# Supplementary Note: Stepwise Mutation of an Fv Against a PemK/MazF Family Toxin

The binder covers a patch on the target made of two unlike parts. One is a helix whose exposed face is rich in glutamate, with glutamine and threonine further along. The other is a set of loops that offers arginine side chains, a tyrosine, and exposed backbone. The target is the type II toxin-antitoxin system PemK/MazF family toxin from Neglectibacter timonensis, possibly a single domain of it. The binder is an antibody Fv, with VH lying mostly over the helix and VL mostly over the loops.

Structures and outcomes here are all computed; no affinity has been measured, so every statement about binding is a prediction.

Target sequence: MIDVTIQTGDMYWCDLGAGGDSDKIRKMRPVIVVKCEQNSTLAHVVPLTGNPHKPRNLRHITIMGYGLHKPSTTLIEQVCLVEKASLNGRIGSIRGTEELEQILTCLAQYFSPDAA

Starting Fv, VH then VL: VH: DVQLQESGPSLVKPSQTLSLTCSVTGDSVSDELWSWIRKFPGNRLEYMGYVNPAGSTYYNPSLKSRISITRDTSKNQYYLDLNSVTTEDTATYYCANLPNGYWGQGTLVTVSA VL: DIVLTQSPATLSVTPGNSVSLSCRASQSIEQNLHWYQQKSHESPRLLIKAANTLMSGIPSRFSGSGSGTDFTLSINSVETEDFGMYFCQQVLSKPYTFGGGTKLEIK

In silico complex, binder last:
């Protein structure tokens, strides 16, 4: 029971299925858990990429270390819902960090233009 | 190429408000999380708080009733106000962006009658 | 608050020798620890992020190791520009806290 709990800020390899190519085996990519409830099989995650293409008017945050092999940039606009069972292989965690605070703030702003 | 510079008075009397400005160049104050840290005589560092990209703040509970961090995005500056200072608030004050390791040069503020 | 204890408080070394600086946390902080160097009249300089990630522009003679509660900053073949104060900082739990520092000085 101890240490199997998925928490906001934890990073995992996640099996994110291919978007439109049915012949391709699903890709594993790093994700950050941004919302997760104990009584659900689901979690909201933000994917990470080593090859960032910065959209206009959107702040991507780059994370270094914490178990990541290379600098990895958050794609907050691609936040998605996954099964917790798709979270495979814990990478590490940015729980408590200013990086996580910045990611969650930017994510909230992305959905709420009038946030105070 | 991101630079932070503290400015403000070097001497403040007890019971007054200590007010400092951090001027940021090379990045936008509205895009990052910006912190204040102070270093006391004797090399003790204390994290004071931050303002995040949404303008929301965090304050160290040890300072919560006395501290305010604000920003002015049009001037690309953020500010520290520390109320009701005592001689124990004498320290070098730094502005910083901790995730990227950017620090200002620091400004010594002495609180003395 | 999470307490970080650095040892030794002062470390005297002859240039060319190697040293290790210790930082111990009062509870597990996983890898959420940074190392800083601060020379006289300068601001802190981030050396190592997240226990073991060397920042760009920092000489490779610096390295970090550890996780949980025990952390080490190592400097291989100390150079004269390395003398100064070294601080660790935890970034797991607010308020973030710093160690009391280790002064690295010429022997």

Residues are numbered sequentially along each chain, not by an antibody scheme. In the starting model, VH L33, S35, Y50 and N52 meet target E98 and E101 on the helix, while VH D31 and E32 reach R59. VL E30 forms salt bridges with target R90 and R95, VL K49 forms one with E99, and VL N32, A50 and Y96 line the loops from G65 to T97. At each step, mutations are made on the template, the best design so far.

## 1. VL K94Y

K94 sits in CDR-L3, where it makes only marginal contact with target G96 and E101. The mutation replaces its flexible, positively charged chain with an aromatic ring. After K94Y, the binder is predicted to bind much more loosely, and the template stays as it is. The model finds no dependable position for Y94. A likely reason is the loss of a positive charge close to the acidic E101.

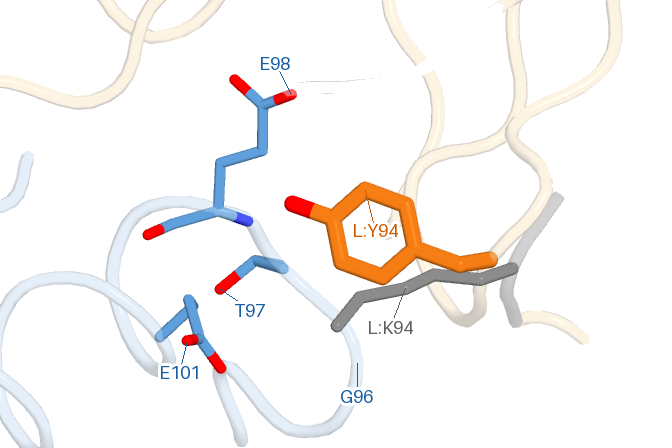
VL K94Y near target G96, T97, E98 and E101, with the old side chain in gray, the new one in orange and the target in blue, the variant being laid onto the earlier design's pose. Only one of the repeated predictions is pictured each time, with dashes for its possible hydrogen bonds; the text goes by what most predictions agree on, which may be fewer bonds.

## 2. VH Y50Q with VL N32Q

Y50, in CDR-H2, hydrogen-bonds to target E101 and packs against it. N32, in CDR-L1, packs on Y66, and its side chain hydrogen-bonds to the backbone of R95. The complex between the target and the Y50Q/N32Q variant is predicted to bind more tightly than the template, and it becomes the new template. VH Q50 keeps the hydrogen bond to E101 but not the packing. VL Q32 now touches T97 as well as Y66, and its side chain bonds to the backbone of both S93 and R95. The longer glutamine probably reaches more of the loop than asparagine does, though the pair was tested together and the gain cannot be divided.

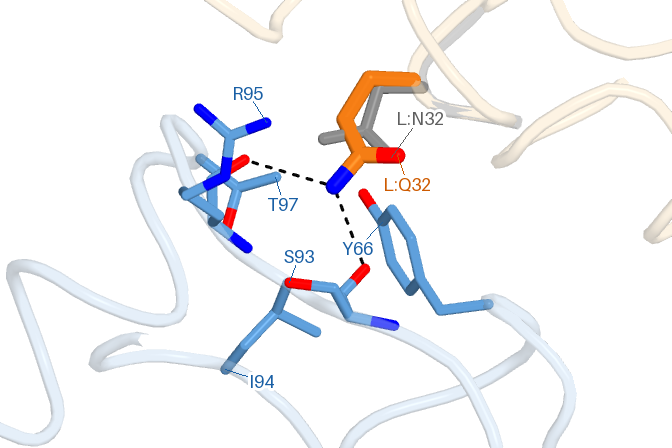
VL N32Q near target Y66, S93, I94, R95 and T97.

## 3. VH D31W with VL T53I

D31, in CDR-H1, forms a salt bridge with target R59, packs on it, and makes backbone hydrogen bonds to R59 and Q102. T53, in CDR-L2, packs on M64 and G65. Taken together, the D31W and T53I changes seem to do nothing to predicted binding, and the template is kept. W31 still packs on R59 and keeps the backbone bond to Q102, while I53 holds the same neighbors as T53. VH D27 now forms a salt bridge with R59, which may make up for the charge lost at position 31.

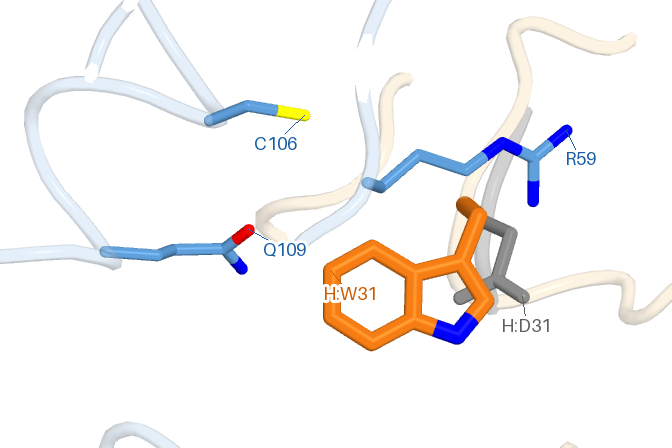
VH D31W near target R59, C106 and Q109.

## 4. VH D31S with VL Y96W

D31 returns to the test, this time as a small serine. Its partner, Y96 in CDR-L3, packs on target E98, and its side chain hydrogen-bonds to the backbone of G96 and E98. After D31S and Y96W, the binder is predicted to bind much more loosely, so neither mutation is kept. S31 retains only the backbone bond to Q102. W96 packs on T97 and E98 but makes neither of the tyrosine's hydrogen bonds. Losing those bonds is a plausible cause, but this step alone cannot separate the two mutations.

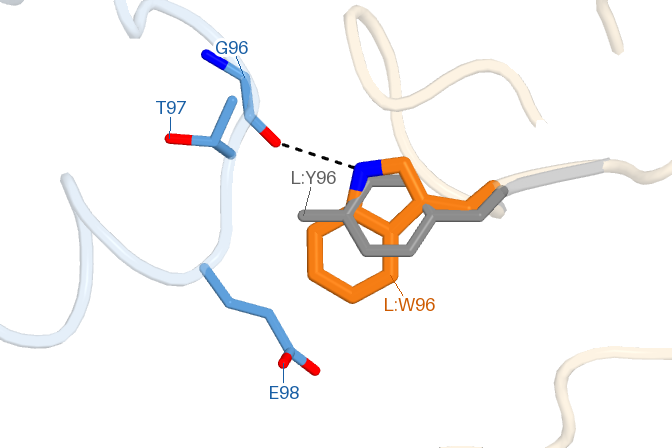
VL Y96W near target G96, T97 and E98.

## 5. VL Q32L

Q32, now part of the template, packs on target Y66 and T97 and bonds through its side chain to the backbone of S93 and R95. Leucine is similar in size but has no polar group. The complex between the target and the Q32L variant is predicted to bind far less tightly than the template, which stands. No reliable placement emerges for L32. The simplest inference is that a nonpolar side chain cannot satisfy the exposed loop backbone here.

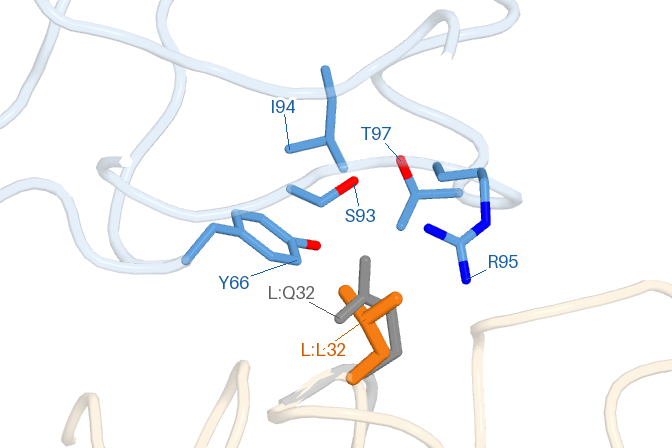
VL Q32L near target Y66, S93, I94, R95 and T97.

## 6. VH E32L

E32, in CDR-H1, hydrogen-bonds to target Q102. Leucine removes both its charge and its hydrogen-bonding ability. The E32L change seems to help, by prediction, and it enters the template. L32 packs on R59 instead, and VH D27 gains a salt bridge with the same arginine. Taking a negative charge away from a surface crowded with glutamates may ease repulsion.

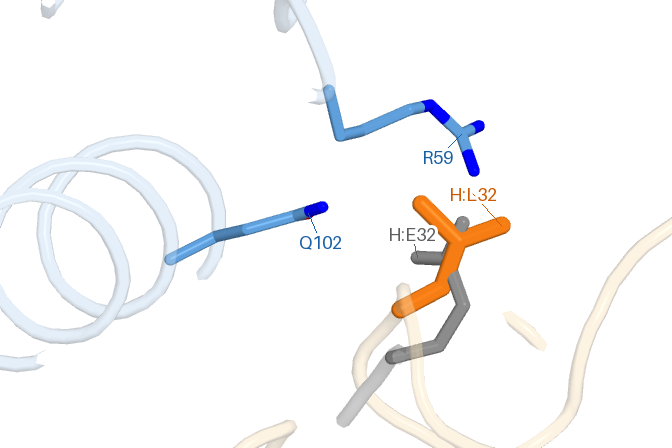
VH E32L near target R59 and Q102.

## 7. VH P99Q with VL Q32E

P99, in CDR-H3, packs on target E98 and E99. VL Q32 holds the loop contacts described above, and glutamate would keep its length while exchanging a neutral amide for a negative charge. After P99Q and Q32E, the binder is predicted to bind much more loosely, and the template is unchanged. Neither new side chain is placed with confidence. Loss of the amide at VL 32 may contribute, but the share of each mutation is unknown.

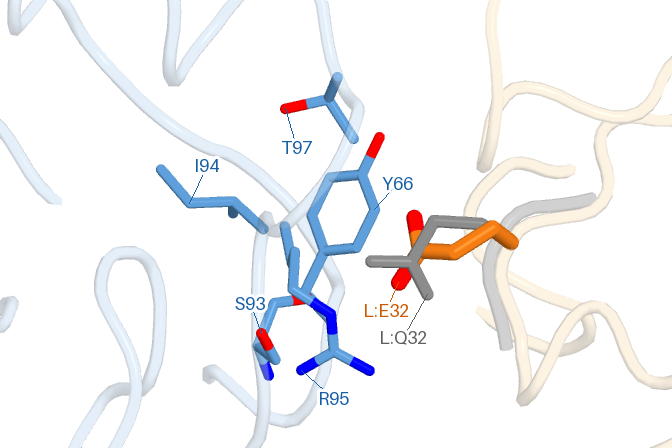
VL Q32E near target Y66, S93, I94, R95 and T97, with the variant laid onto the earlier design's pose.

## 8. VH D31S

Here D31S is tried without a partner. In the template, D31 forms a salt bridge with target R59 and a backbone hydrogen bond to Q102. The complex between the target and the D31S variant is predicted to bind about as tightly as the template, so the aspartate stays. S31 keeps the backbone bond but not the salt bridge, and VH L32 no longer packs on R59. D27, which also pairs with R59, may cover for the missing charge. The result also casts suspicion on VL Y96W for the large loss in step 4, although the template has since changed at VH 32.

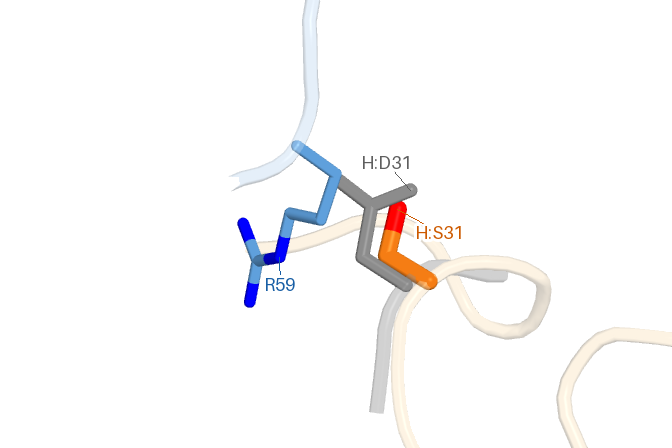
VH D31S near target R59.

## 9. VH P53Y

P53, in CDR-H2, packs on target T105, on the helix. Tyrosine is much larger and brings a hydroxyl group. The P53Y change seems to hurt predicted binding badly, and proline remains in the template. Y53 touches more of the helix than proline did, reaching C106 and Q109 as well as T105, while VH D31 loses its salt bridge with R59. The added contacts do not explain the drop; the ring's bulk may disturb the fit nearby.

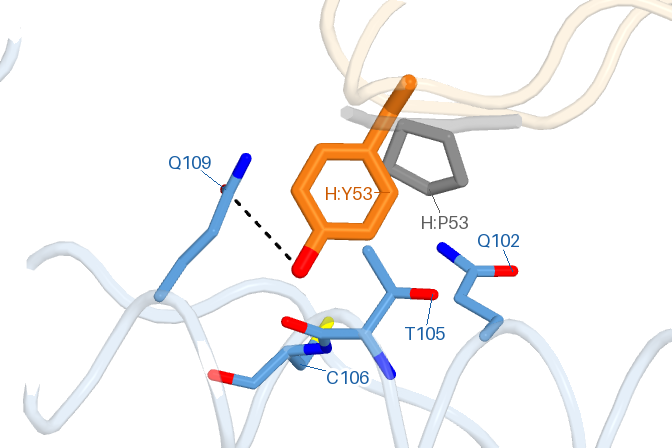
VH P53Y near target Q102, T105, C106 and Q109.

## 10. VH N52Y

N52, also in CDR-H2, hydrogen-bonds to target E101. After N52Y, the binder is predicted to bind much more loosely, and the template keeps its asparagine. Y52 preserves the hydrogen bond and adds packing on E101, and VL V91 gains a backbone-to-backbone bond with T97. Against this, VH L33 no longer packs on E98. The larger side chain may crowd its neighbors, at a cost that its own contacts do not show.

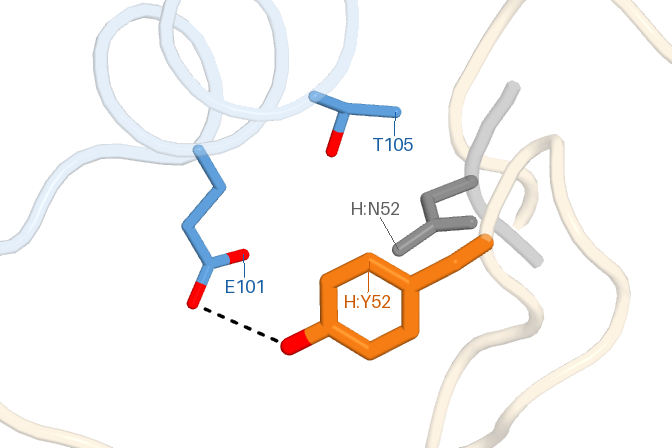
VH N52Y near target E101 and T105.

## 11. VH S35Y

S35, at the end of CDR-H1, is a small residue that hydrogen-bonds to target E98. The complex between the target and the S35Y variant is predicted to bind less tightly than the template, which is retained. Y35 keeps the bond and packs on E98, but VH L98 loses its own packing there. D31 packs on R59, and VL V91 again bonds to T97 through the backbone. Bulk is the likely problem, with tyrosine apparently taking space that L98 had used.

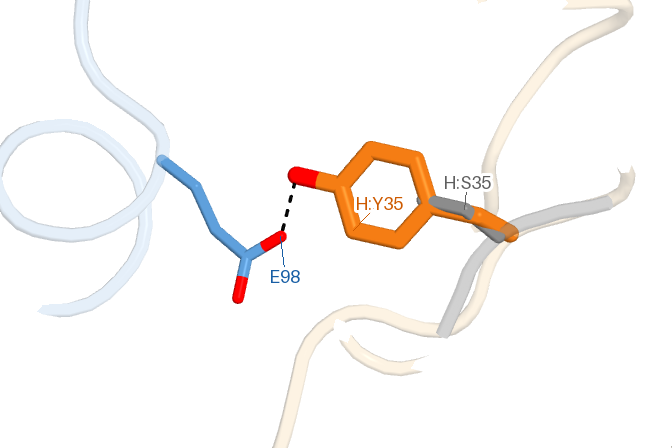
VH S35Y near target E98.

## 12. VH N52P with VL V91P

N52 again supplies its hydrogen bond to target E101. V91, in CDR-L3, lies at the margin of contact with Y66, R95, G96 and T97. Together, the N52P and V91P changes seem to hurt predicted binding severely, and neither is adopted. The model gives no trustworthy position for either proline. Proline has no side-chain group to replace the asparagine's hydrogen bond, but the effect of V91P cannot be told apart.

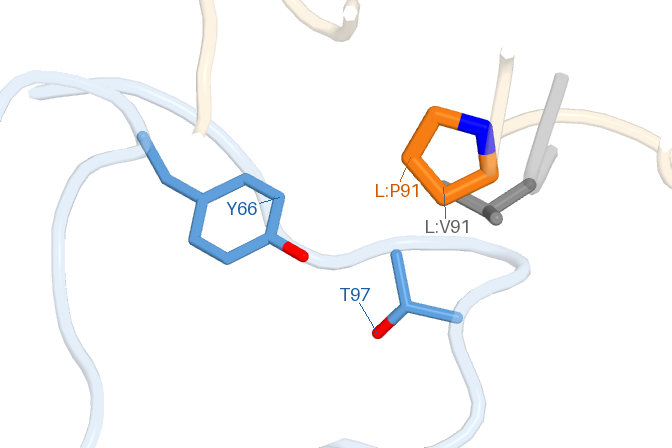
VL V91P near target Y66 and T97.

## 13. VH L33H with VH L98Y

L33, in CDR-H1, packs on target E98, E101 and Q102, and L98, in CDR-H3, packs on E98. Both mutations put polar aromatic rings in place of leucines. After L33H and L98Y, the binder is predicted to bind much more loosely, and both leucines stay. H33 keeps the packing and adds a hydrogen bond to E101, while Y98 adds one to E98. Elsewhere, however, VH S35 and VL Y96 lose hydrogen bonds to E98, and VH P99 stops packing on E99. The new rings may unsettle the older contacts around E98, whichever of them matters more.

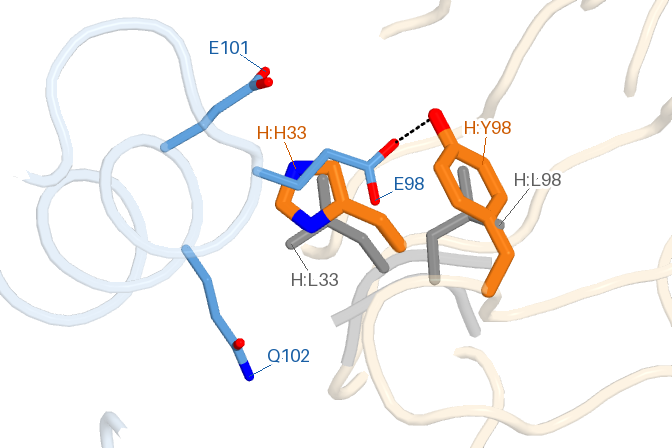
VH L33H and L98Y near target E98, E101 and Q102.

## 14. VL L54V

L54, in CDR-L2, lies at the edge of the interface, close only to target M64. Valine is slightly shorter and equally nonpolar. The complex between the target and the L54V variant is predicted to bind about as tightly as the template, and leucine is kept. V54 has no lasting contact with the target, and VH D31 gains packing on R59. So peripheral a position probably contributes little.

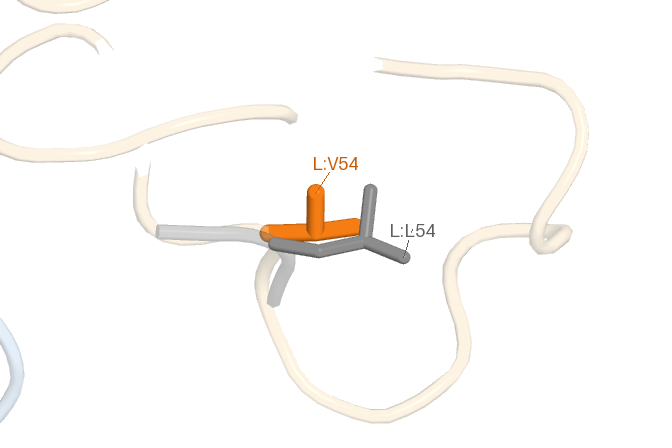
VL L54V, with no target residue close enough to be drawn.

## 15. VH N52D with VH A54Y

These neighbors both lie in CDR-H2. N52 bonds to target E101, and A54 only grazes T105 and Q109. The N52D and A54Y changes together seem to hurt predicted binding greatly, so the template is not altered. Neither D52 nor Y54 settles into a credible modelled position. Aspartate would set a negative charge against that of E101, a probable source of repulsion, though the bulky Y54 may be equally responsible.

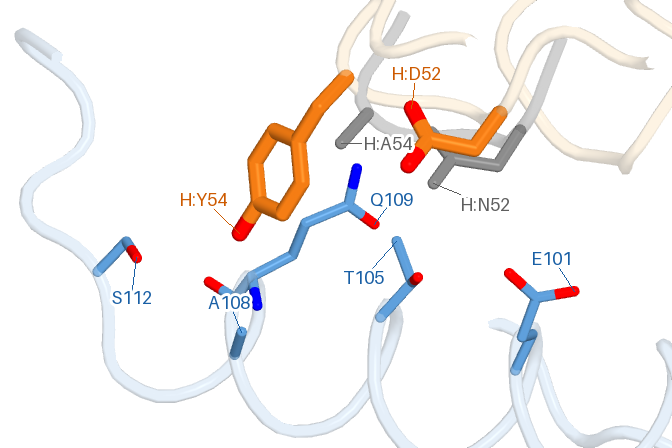
VH N52D and A54Y near target E101, T105, A108, Q109 and S112.

## 16. VH L33M with VH P99S

L33 packs on target E98, E101 and Q102, and P99 packs on E98 and E99. Methionine stays nonpolar but is more flexible, while serine is smaller and lacks proline's ring. After L33M and P99S, the binder is predicted to bind more tightly, and the pair joins the template. M33 touches the same three residues as before. S99 still packs on E99 and now makes a backbone hydrogen bond to E98, as does L98; L32 loses its packing on R59. Relief from proline's rigidity may allow the new backbone bonds, but the two mutations were not tested apart.

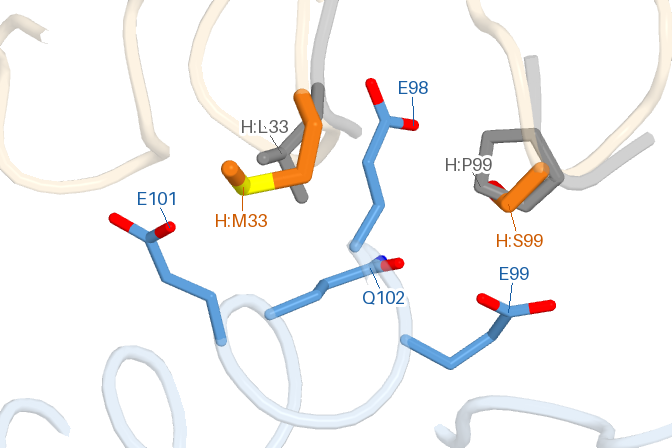
VH L33M and P99S near target E98, E99, E101 and Q102.

## 17. VH M33R with VL E30Q

M33 packs on target E98, E101 and Q102. On the other chain, E30, in CDR-L1, forms a salt bridge with R95. The complex between the target and the M33R/E30Q variant is predicted to bind far less tightly than the template, which remains in place. Neither R33 nor Q30 has a dependable modelled position. Glutamine cannot keep E30's salt bridge with R95, which may be part of the loss. Arginine's charge might have been expected to suit the nearby glutamates, and the contacts do not show why it brings no rescue.

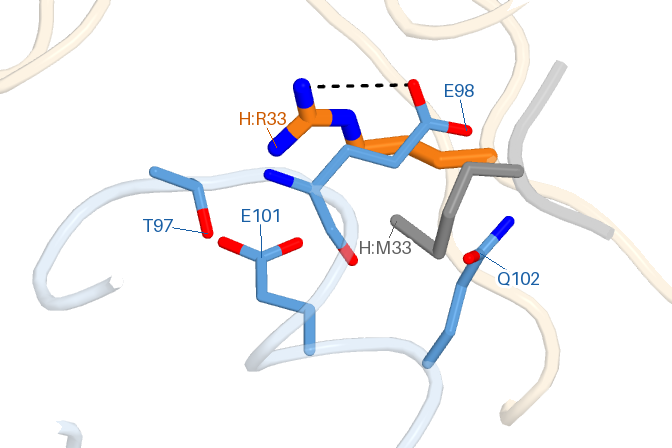
VH M33R near target T97, E98, E101 and Q102.

## The final design

The best design is the template left after step 16. It carries E32L, L33M, Y50Q and P99S in VH and N32Q in VL, and it is predicted to bind far better than the starting Fv.

Final Fv, VH then VL: VH: DVQLQESGPSLVKPSQTLSLTCSVTGDSVSDLMWSWIRKFPGNRLEYMGQVNPAGSTYYNPSLKSRISITRDTSKNQYYLDLNSVTTEDTATYYCANLSNGYWGQGTLVTVSA VL: DIVLTQSPATLSVTPGNSVSLSCRASQSIEQQLHWYQQKSHESPRLLIKAANTLMSGIPSRFSGSGSGTDFTLSINSVETEDFGMYFCQQVLSKPYTFGGGTKLEIK

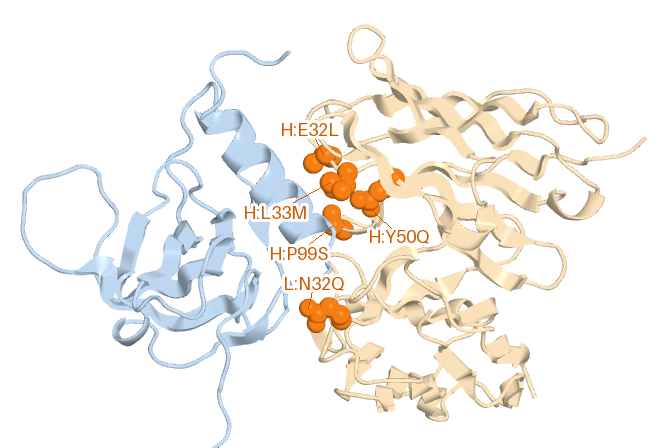
The whole final complex, with the target in pale blue, the binder in pale orange, and the side chains that differ from the start as orange spheres.

## What this target wants from a binder

On the helix, the predictions favor compact VH residues around target E98 and E101. Position 33 does best with a flexible nonpolar side chain; histidine and arginine both fail there, though each came with a second mutation. Positions 35 and 52 favor serine and asparagine, which hydrogen-bond without bulk. Tyrosine alone is unfavorable at either, and worse at 52, where proline and aspartate also fail in pairs. Proline suits position 53, and tyrosine does not. At 32, leucine is preferred to glutamate. Q50 and S99 belong to favorable pairs, so their separate value is unproven.

On the loops, VL 32 wants glutamine, whose side chain can bond to the backbone of S93 and R95. Leucine fails there alone, and glutamate fails in a pair. VL K94 should keep its positive charge near E101, and Y96 its hydrogen bonds to the backbone of G96 and E98. E30 is probably worth keeping for R95, although its replacement was never isolated.

Some positions are forgiving. VH 31 accepts serine, and tryptophan when paired with VL T53I, while VL 54 accepts valine. Elsewhere, the predictions advise against adding bulk or negative charge beside the glutamate-rich helix, and against judging a mutation by its number of contacts: several tyrosines gain contacts and still rank lower.